Refining a minibinder against a bacterial restriction endonuclease domain-containing protein

The target is a bacterial restriction endonuclease domain-containing protein, possibly a single domain of it: MEGRIADNLKKAGWSLGYVSAIDSSGRTIWIADAHRDDGQRFVVHADEKLTAFVELEAVIPSRSFSF

The starting binder is an 89-residue minibinder: SLPVYIIEFAHDGGPSFYLRAEGSEDGLVEAGKKYAKENFPKEAQKKFIPLIKEMVEIQKKADGNYSEKDIERLADLNSEVMKIAIANQ

In silico complex, binder last:
Amino acid sequence: MEGRIADNLKKAGWSLGYVSAIDSSGRTIWIADAHRDDGQRFVVHADEKLTAFVELEAVIPSRSFSF
Amino acid sequence: SLPVYIIEFAHDGGPSFYLRAEGSEDGLVEAGKKYAKENFPKEAQKKFIPLIKEMVEIQKKADGNYSEKDIERLADLNSEVMKIAIANQ
Repeated sequence: MEGRIADNLKKAGWSLGYVSAIDSSGRTIWIADAHRDDGQRFVVHADEKLTAFVELEAVIPSRSFSF
Repeated sequence: SLPVYIIEFAHDGGPSFYLRAEGSEDGLVEAGKKYAKENFPKEAQKKFIPLIKEMVEIQKKADGNYSEKDIERLADLNSEVMKIAIANQ
């Protein structure tokens, strides 16, 4: 699932990244980001890597591609 | 046993990698220095290490309670770290 989400976003021109951190309960949180050459950028976080990519895809407007 | 601290980094075009320390977040800075020495030329080390120091300070100050500003800054720092890793892979 996350690989398919990443492939779709890359095809649409997004560069993707993630980094982990520890939350107040000692659990890992995942911070995911997408950015484009035009400077548009989205950042999300979740308690699982897949969930972070699902949220990232959900917040990126489908009309954010070039005209 | 000691607590374990891990930061995992990834970005398109580069390898994923992680830093690991036991006992304290400050150990992540030392892990970062070791990783940089083993993987990067000195010029890249000079850029890499301050990025890791800032990430560790954010993590320490947040103590697990990350603000949205912290989240965005950590993502920015990961992007800068990964630019270095990609350029030197």

The site centres on a target strand running from S15 to D23, which pairs with the binder's first strand through backbone hydrogen bonds. Beside it, target residues V19, A21, I22, I29, I31 and V43 offer a hydrophobic surface to the binder, including its third helix and the preceding loop. The target's K10, D33, R41 and K49 add charges. All structures and outcomes described here come from computation, and none has been checked in the laboratory.

Each round makes one or two replacements in the parent, the best design so far, and is compared with it. Replacement positions always refer to the binder.

The first round combines Y to I at position 66 with E to S at position 68, and is predicted to weaken binding. From its loop, binder Y66 rests against target A21, I22 and I29 and hydrogen-bonds to the I22 backbone. Isoleucine, shorter and lacking a hydroxyl, keeps only I29. Serine also gives up a faint contact with target H45, so the two effects cannot be separated.

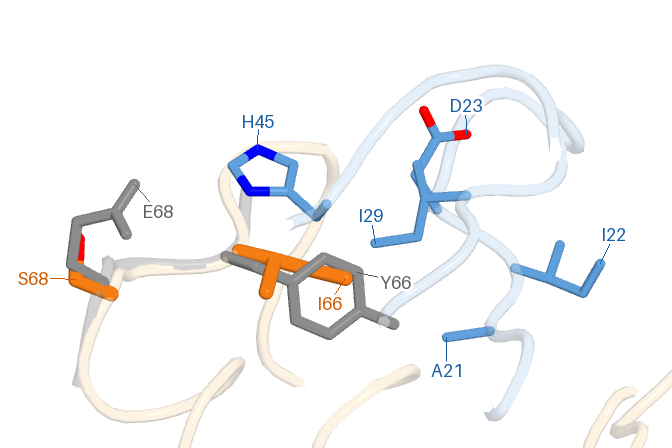
Y to I at position 66 and E to S at position 68 near target I22, I29 and H45, with old side chains gray, new ones orange and target residues blue. Each close-up shows one of several predicted models, with close polar atoms joined by dashes; the text follows the consensus of the predictions, so the two can differ.

Replacing G with Q at position 64 also lowers predicted affinity. The loop glycine shares a backbone hydrogen bond with target S24, which glutamine exchanges for contact with target D23. Glycine may permit a loop shape that larger residues adopt less easily.

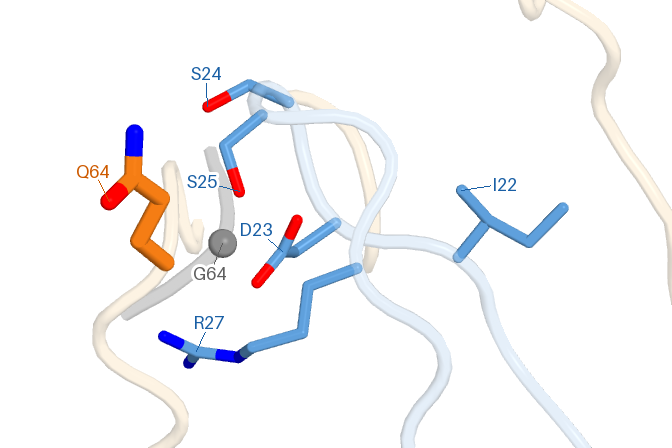
G to Q at position 64, beside target D23 and S24.

Next come I to L at position 6 and D to T at position 63, which together are predicted to weaken binding. Both side chains at strand position 6 merely graze the target around S20 and I22, while threonine loses a marginal contact with target S24. Such small differences do not explain the result.

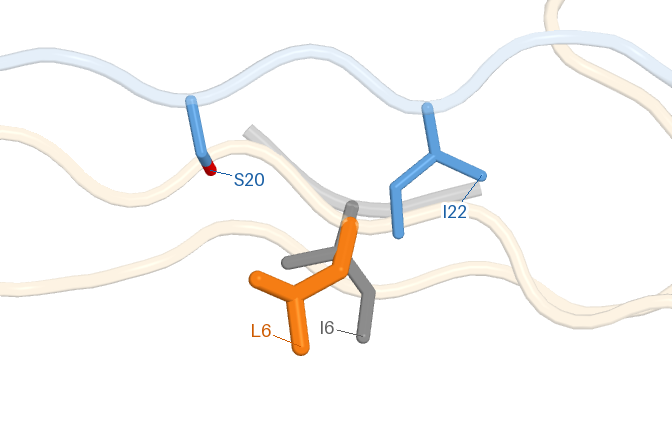
I to L at position 6, near target S20 and I22.

D to W at position 76 leaves predicted binding about the same. In the third helix, aspartate forms a salt bridge with target R41, which tryptophan only brushes. That bridge therefore seems dispensable, but the parent is retained.

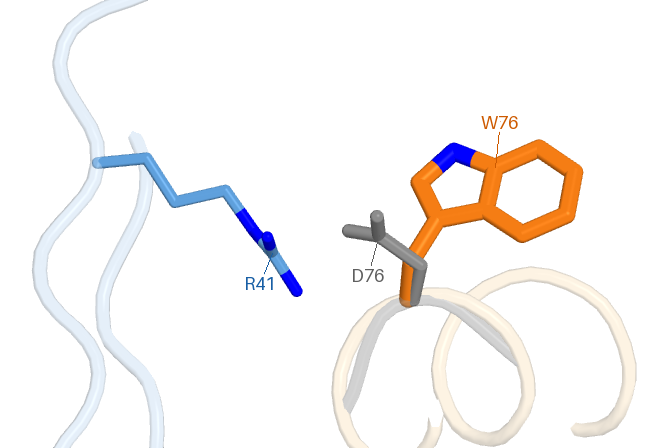
D to W at position 76, next to target R41.

With Y to M at position 66, binding is predicted to weaken sharply. Methionine scarcely reaches target I29 and loses both the packing on target A21 and I22 and the hydrogen bond. A flexible hydrophobic chain appears to be a poor substitute for the ring and its hydroxyl.

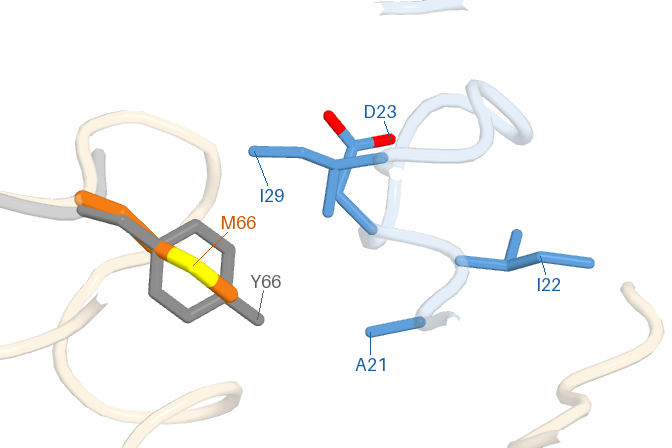
Y to M at position 66, with target A21, I22 and I29.

Pairing A to G at position 10 with D to P at position 12 makes little predicted difference. Glycine keeps the backbone hydrogen bond to target Y18 but no longer packs against it. Proline, lacking a charge and an amide hydrogen, loses the salt bridge to target K10 and the hydrogen bonds to L16, and lies against target A6, L16 and F53. This nonpolar contact may offset the losses. The pair is not adopted.

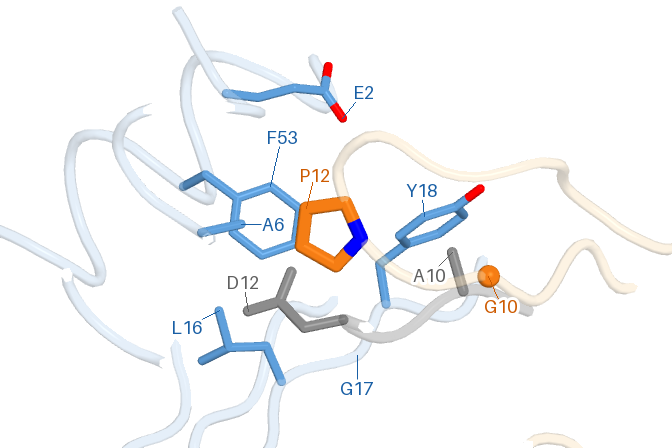
A to G at position 10 and D to P at position 12 near target A6, L16, Y18 and F53, with the old binder overlaid on the new pose.

Y to V at position 66 is predicted to weaken binding greatly. Like isoleucine, valine touches only target I29. Every aliphatic residue tried here loses target A21 and I22, suggesting that tyrosine's reach, its hydrogen bond or both matter.

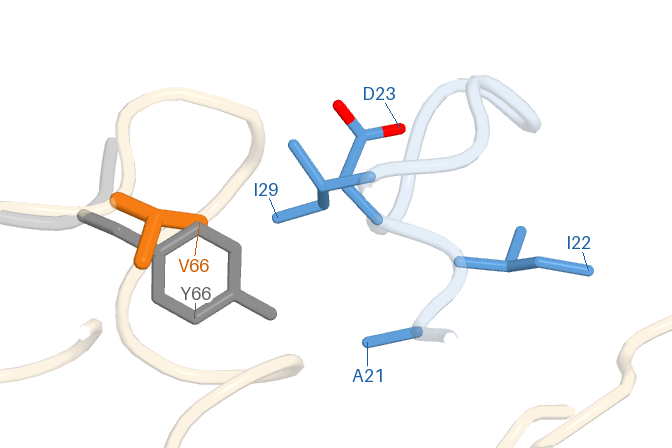
Y to V at position 66, with target A21, I22 and I29.

In the third helix, A to T at position 75 and S to N at position 79 give weaker predicted binding. Position 75 shifts its packing from target V43 to D33, while position 79 stays at the fringe of D33. Lost hydrophobic contact or the modest helix propensity of the new residues could be responsible.

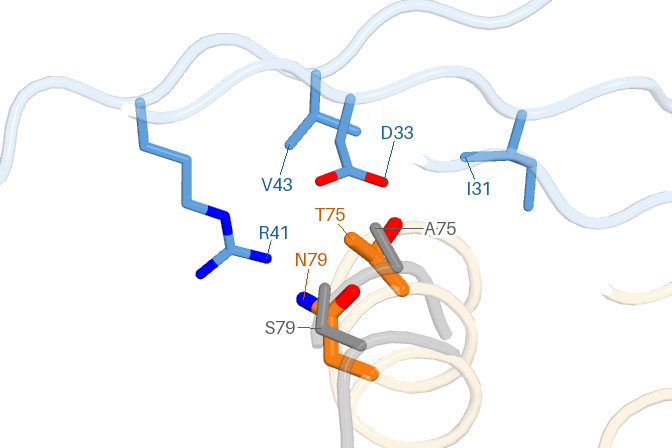
A to T at position 75 and S to N at position 79, near target D33 and V43.

A to G at position 10, now with S to R at position 79, is predicted to strengthen binding. Where serine hardly met target D33, the long, positive arginine forms a salt bridge with it, hydrogen-bonds to the side chain and backbone of target S15, and leans on H35. Glycine preserves the strand pairing with target Y18, although some packing along the strand is lost. Arginine is the plausible source of the gain, but it is not tested alone. Both replacements enter the parent.

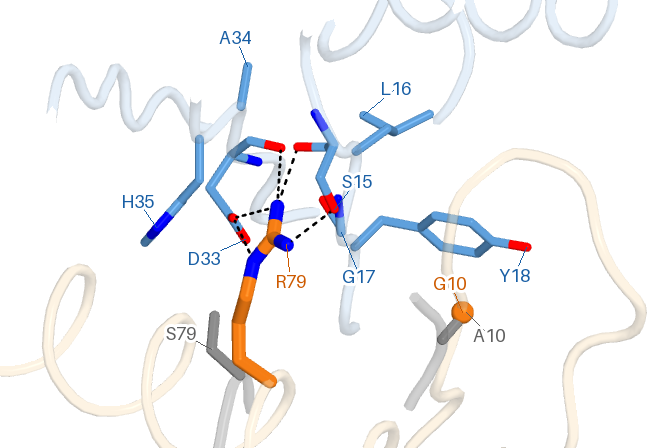
S to R at position 79 and A to G at position 10, with target S15, Y18, D33 and H35.

The following round, G to L at position 10 with G to F at position 64, reduces predicted affinity. Leucine adds packing on target Y18, and phenylalanine spreads over target A21 to D23, R27 and T28. However, the backbone bond to target S24 disappears, as does the salt bridge from binder E8 to target K49. The extra packing apparently fails to repay the lost polar contacts.

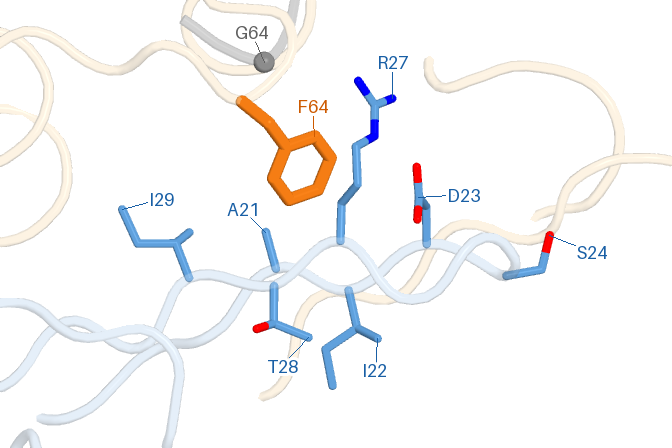
G to F at position 64, among target A21 to S24, R27 and T28.

S to P at position 16 has no appreciable effect on predicted binding. The loop serine sits against target Y18 and proline only skims it, so this contact seems to matter little. The parent keeps serine.

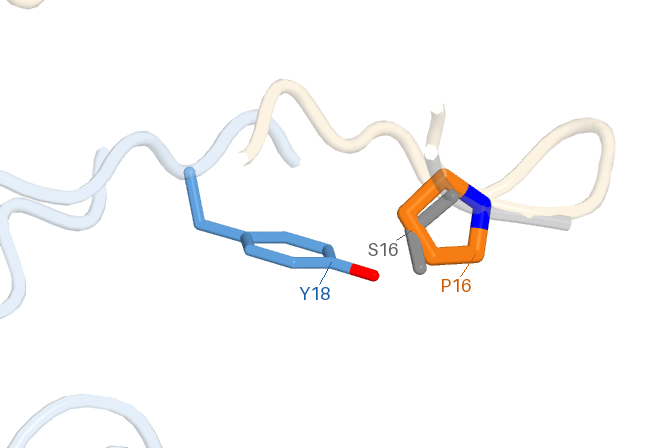
S to P at position 16, beside target Y18.

When S to P at position 16 is joined by E to L at position 25, binding is predicted to strengthen. Proline again skims target Y18. In the first helix, glutamate had no stable target contact, whereas leucine just reaches the hydrophobic target I22. Binder I6 and Q59 gain hydrogen bonds to target S20 and I22, respectively, while binder G64 loses its bond to target S24. Since proline alone was neutral, leucine seems to make the difference, perhaps with proline's help, by subtly reseating the binder. Both are carried forward.

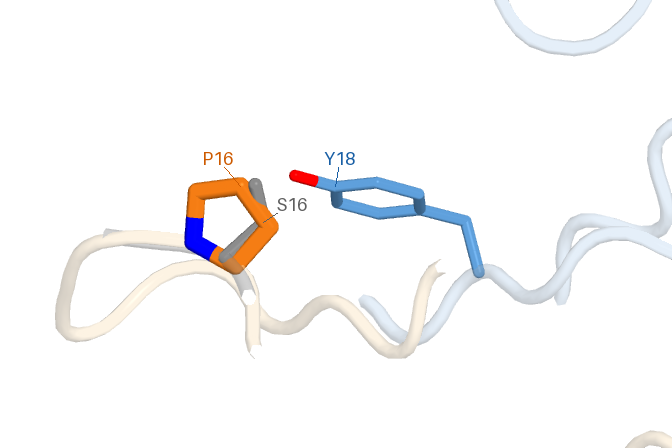
S to P at position 16, shown with target Y18.

Q to M at position 59, in the second helix, is predicted to strengthen binding and joins the parent. Methionine stays on target A21 but forfeits glutamine's hydrogen bond to the target I22 backbone. Meanwhile, binder Y5, I7 and F9 gain packing on target G26, I22 and V19, respectively. An unbranched nonpolar side chain may suit this hydrophobic patch and let the strand settle closer.

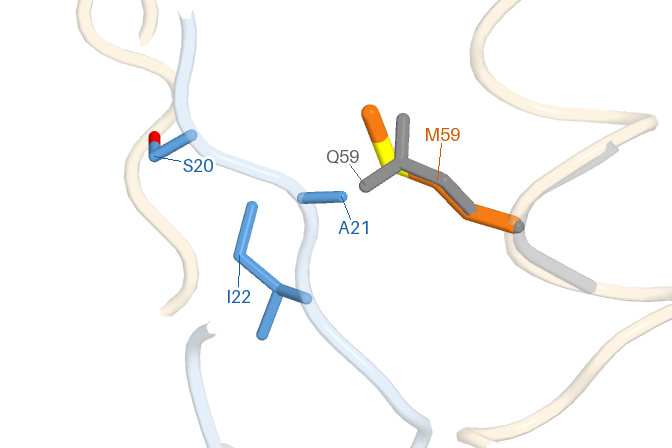
Q to M at position 59, near target S20, A21 and I22.

Changing Y to T at position 5 and I to Y at position 6 weakens predicted binding. Binder Y5 spans target I22, S24 and G26 and hydrogen-bonds to the S24 backbone, whereas the shorter threonine retains only I22. Position 6 also loses its backbone hydrogen bond to target S20. Either loss could loosen this end of the strand.

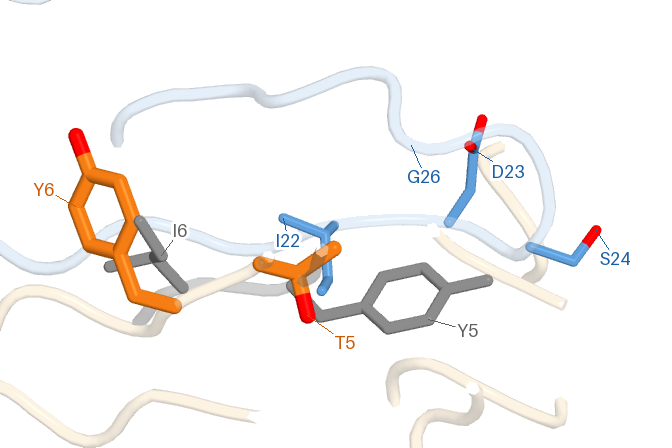
Y to T at position 5 and I to Y at position 6, with target I22, S24 and G26.

E to F at position 8 together with R to E at position 79 brings a large drop in predicted affinity. Binder E8 lies against target Y18 and W30, hydrogen-bonds with S20 and pairs with K49, and phenylalanine trades all of this for target V19. Glutamate at position 79 abandons target S15 and the like-charged D33 for a salt bridge with target R41. Both replacements remove a well-matched charge pair, and either may contribute.

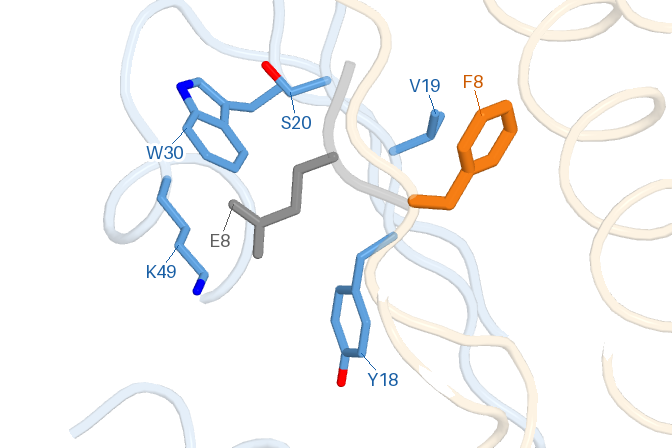
E to F at position 8, among target Y18, V19, S20, W30 and K49.

M to W at position 59 with A to R at position 75 is predicted to weaken binding severely. Tryptophan extends from target A21 to I22. Arginine keeps alanine's contact with target D33 and adds V43 and R41, but places its positive charge close to that of R41. The backbone hydrogen bonds from binder I6 to target S20 and from binder E72 to target R41 are lost. Crowding and charge repulsion are both plausible causes.

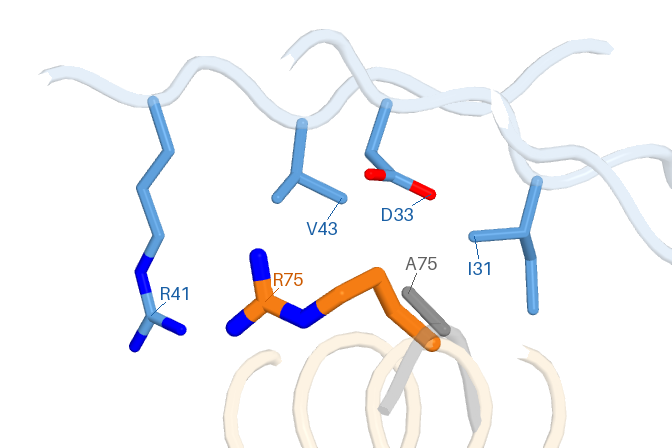
A to R at position 75, near target D33, R41 and V43.

The best design carries A to G at position 10, S to P at position 16, E to L at position 25, Q to M at position 59 and S to R at position 79. Its interface is modelled with confidence, and it is predicted to bind far more strongly than the starting binder.

Its sequence is: SLPVYIIEFGHDGGPPFYLRAEGSLDGLVEAGKKYAKENFPKEAQKKFIPLIKEMVEIMKKADGNYSEKDIERLADLNREVMKIAIANQ

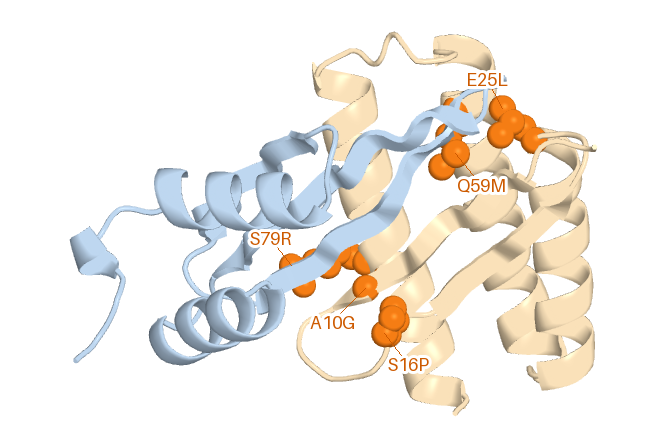
The whole final complex, with the target pale blue, the binder pale orange and the side chains that differ from the start as orange spheres.

For this target, the predictions favor a binder whose backbone at positions 8, 10 and 12 pairs with target S20, Y18 and L16. They favor tyrosine at position 66, and probably at position 5, where a ring can pack while its hydroxyl reaches the target backbone. Nonpolar binder residues F9, L25, M59, I71 and L74 meet target V19, A21, I22 and I31. Around them, binder E8 complements target K49, and binder R79 engages target D33 and S15. Positions 12, 16 and 76 appear more tolerant. The predictions argue against aliphatic residues at position 66 and larger residues in place of binder G64. Less certainly, because these replacements came in pairs, they also disfavor disrupting the charge pairs at positions 8 and 79, enlarging positions 59 and 75, and putting a positive charge beside target R41.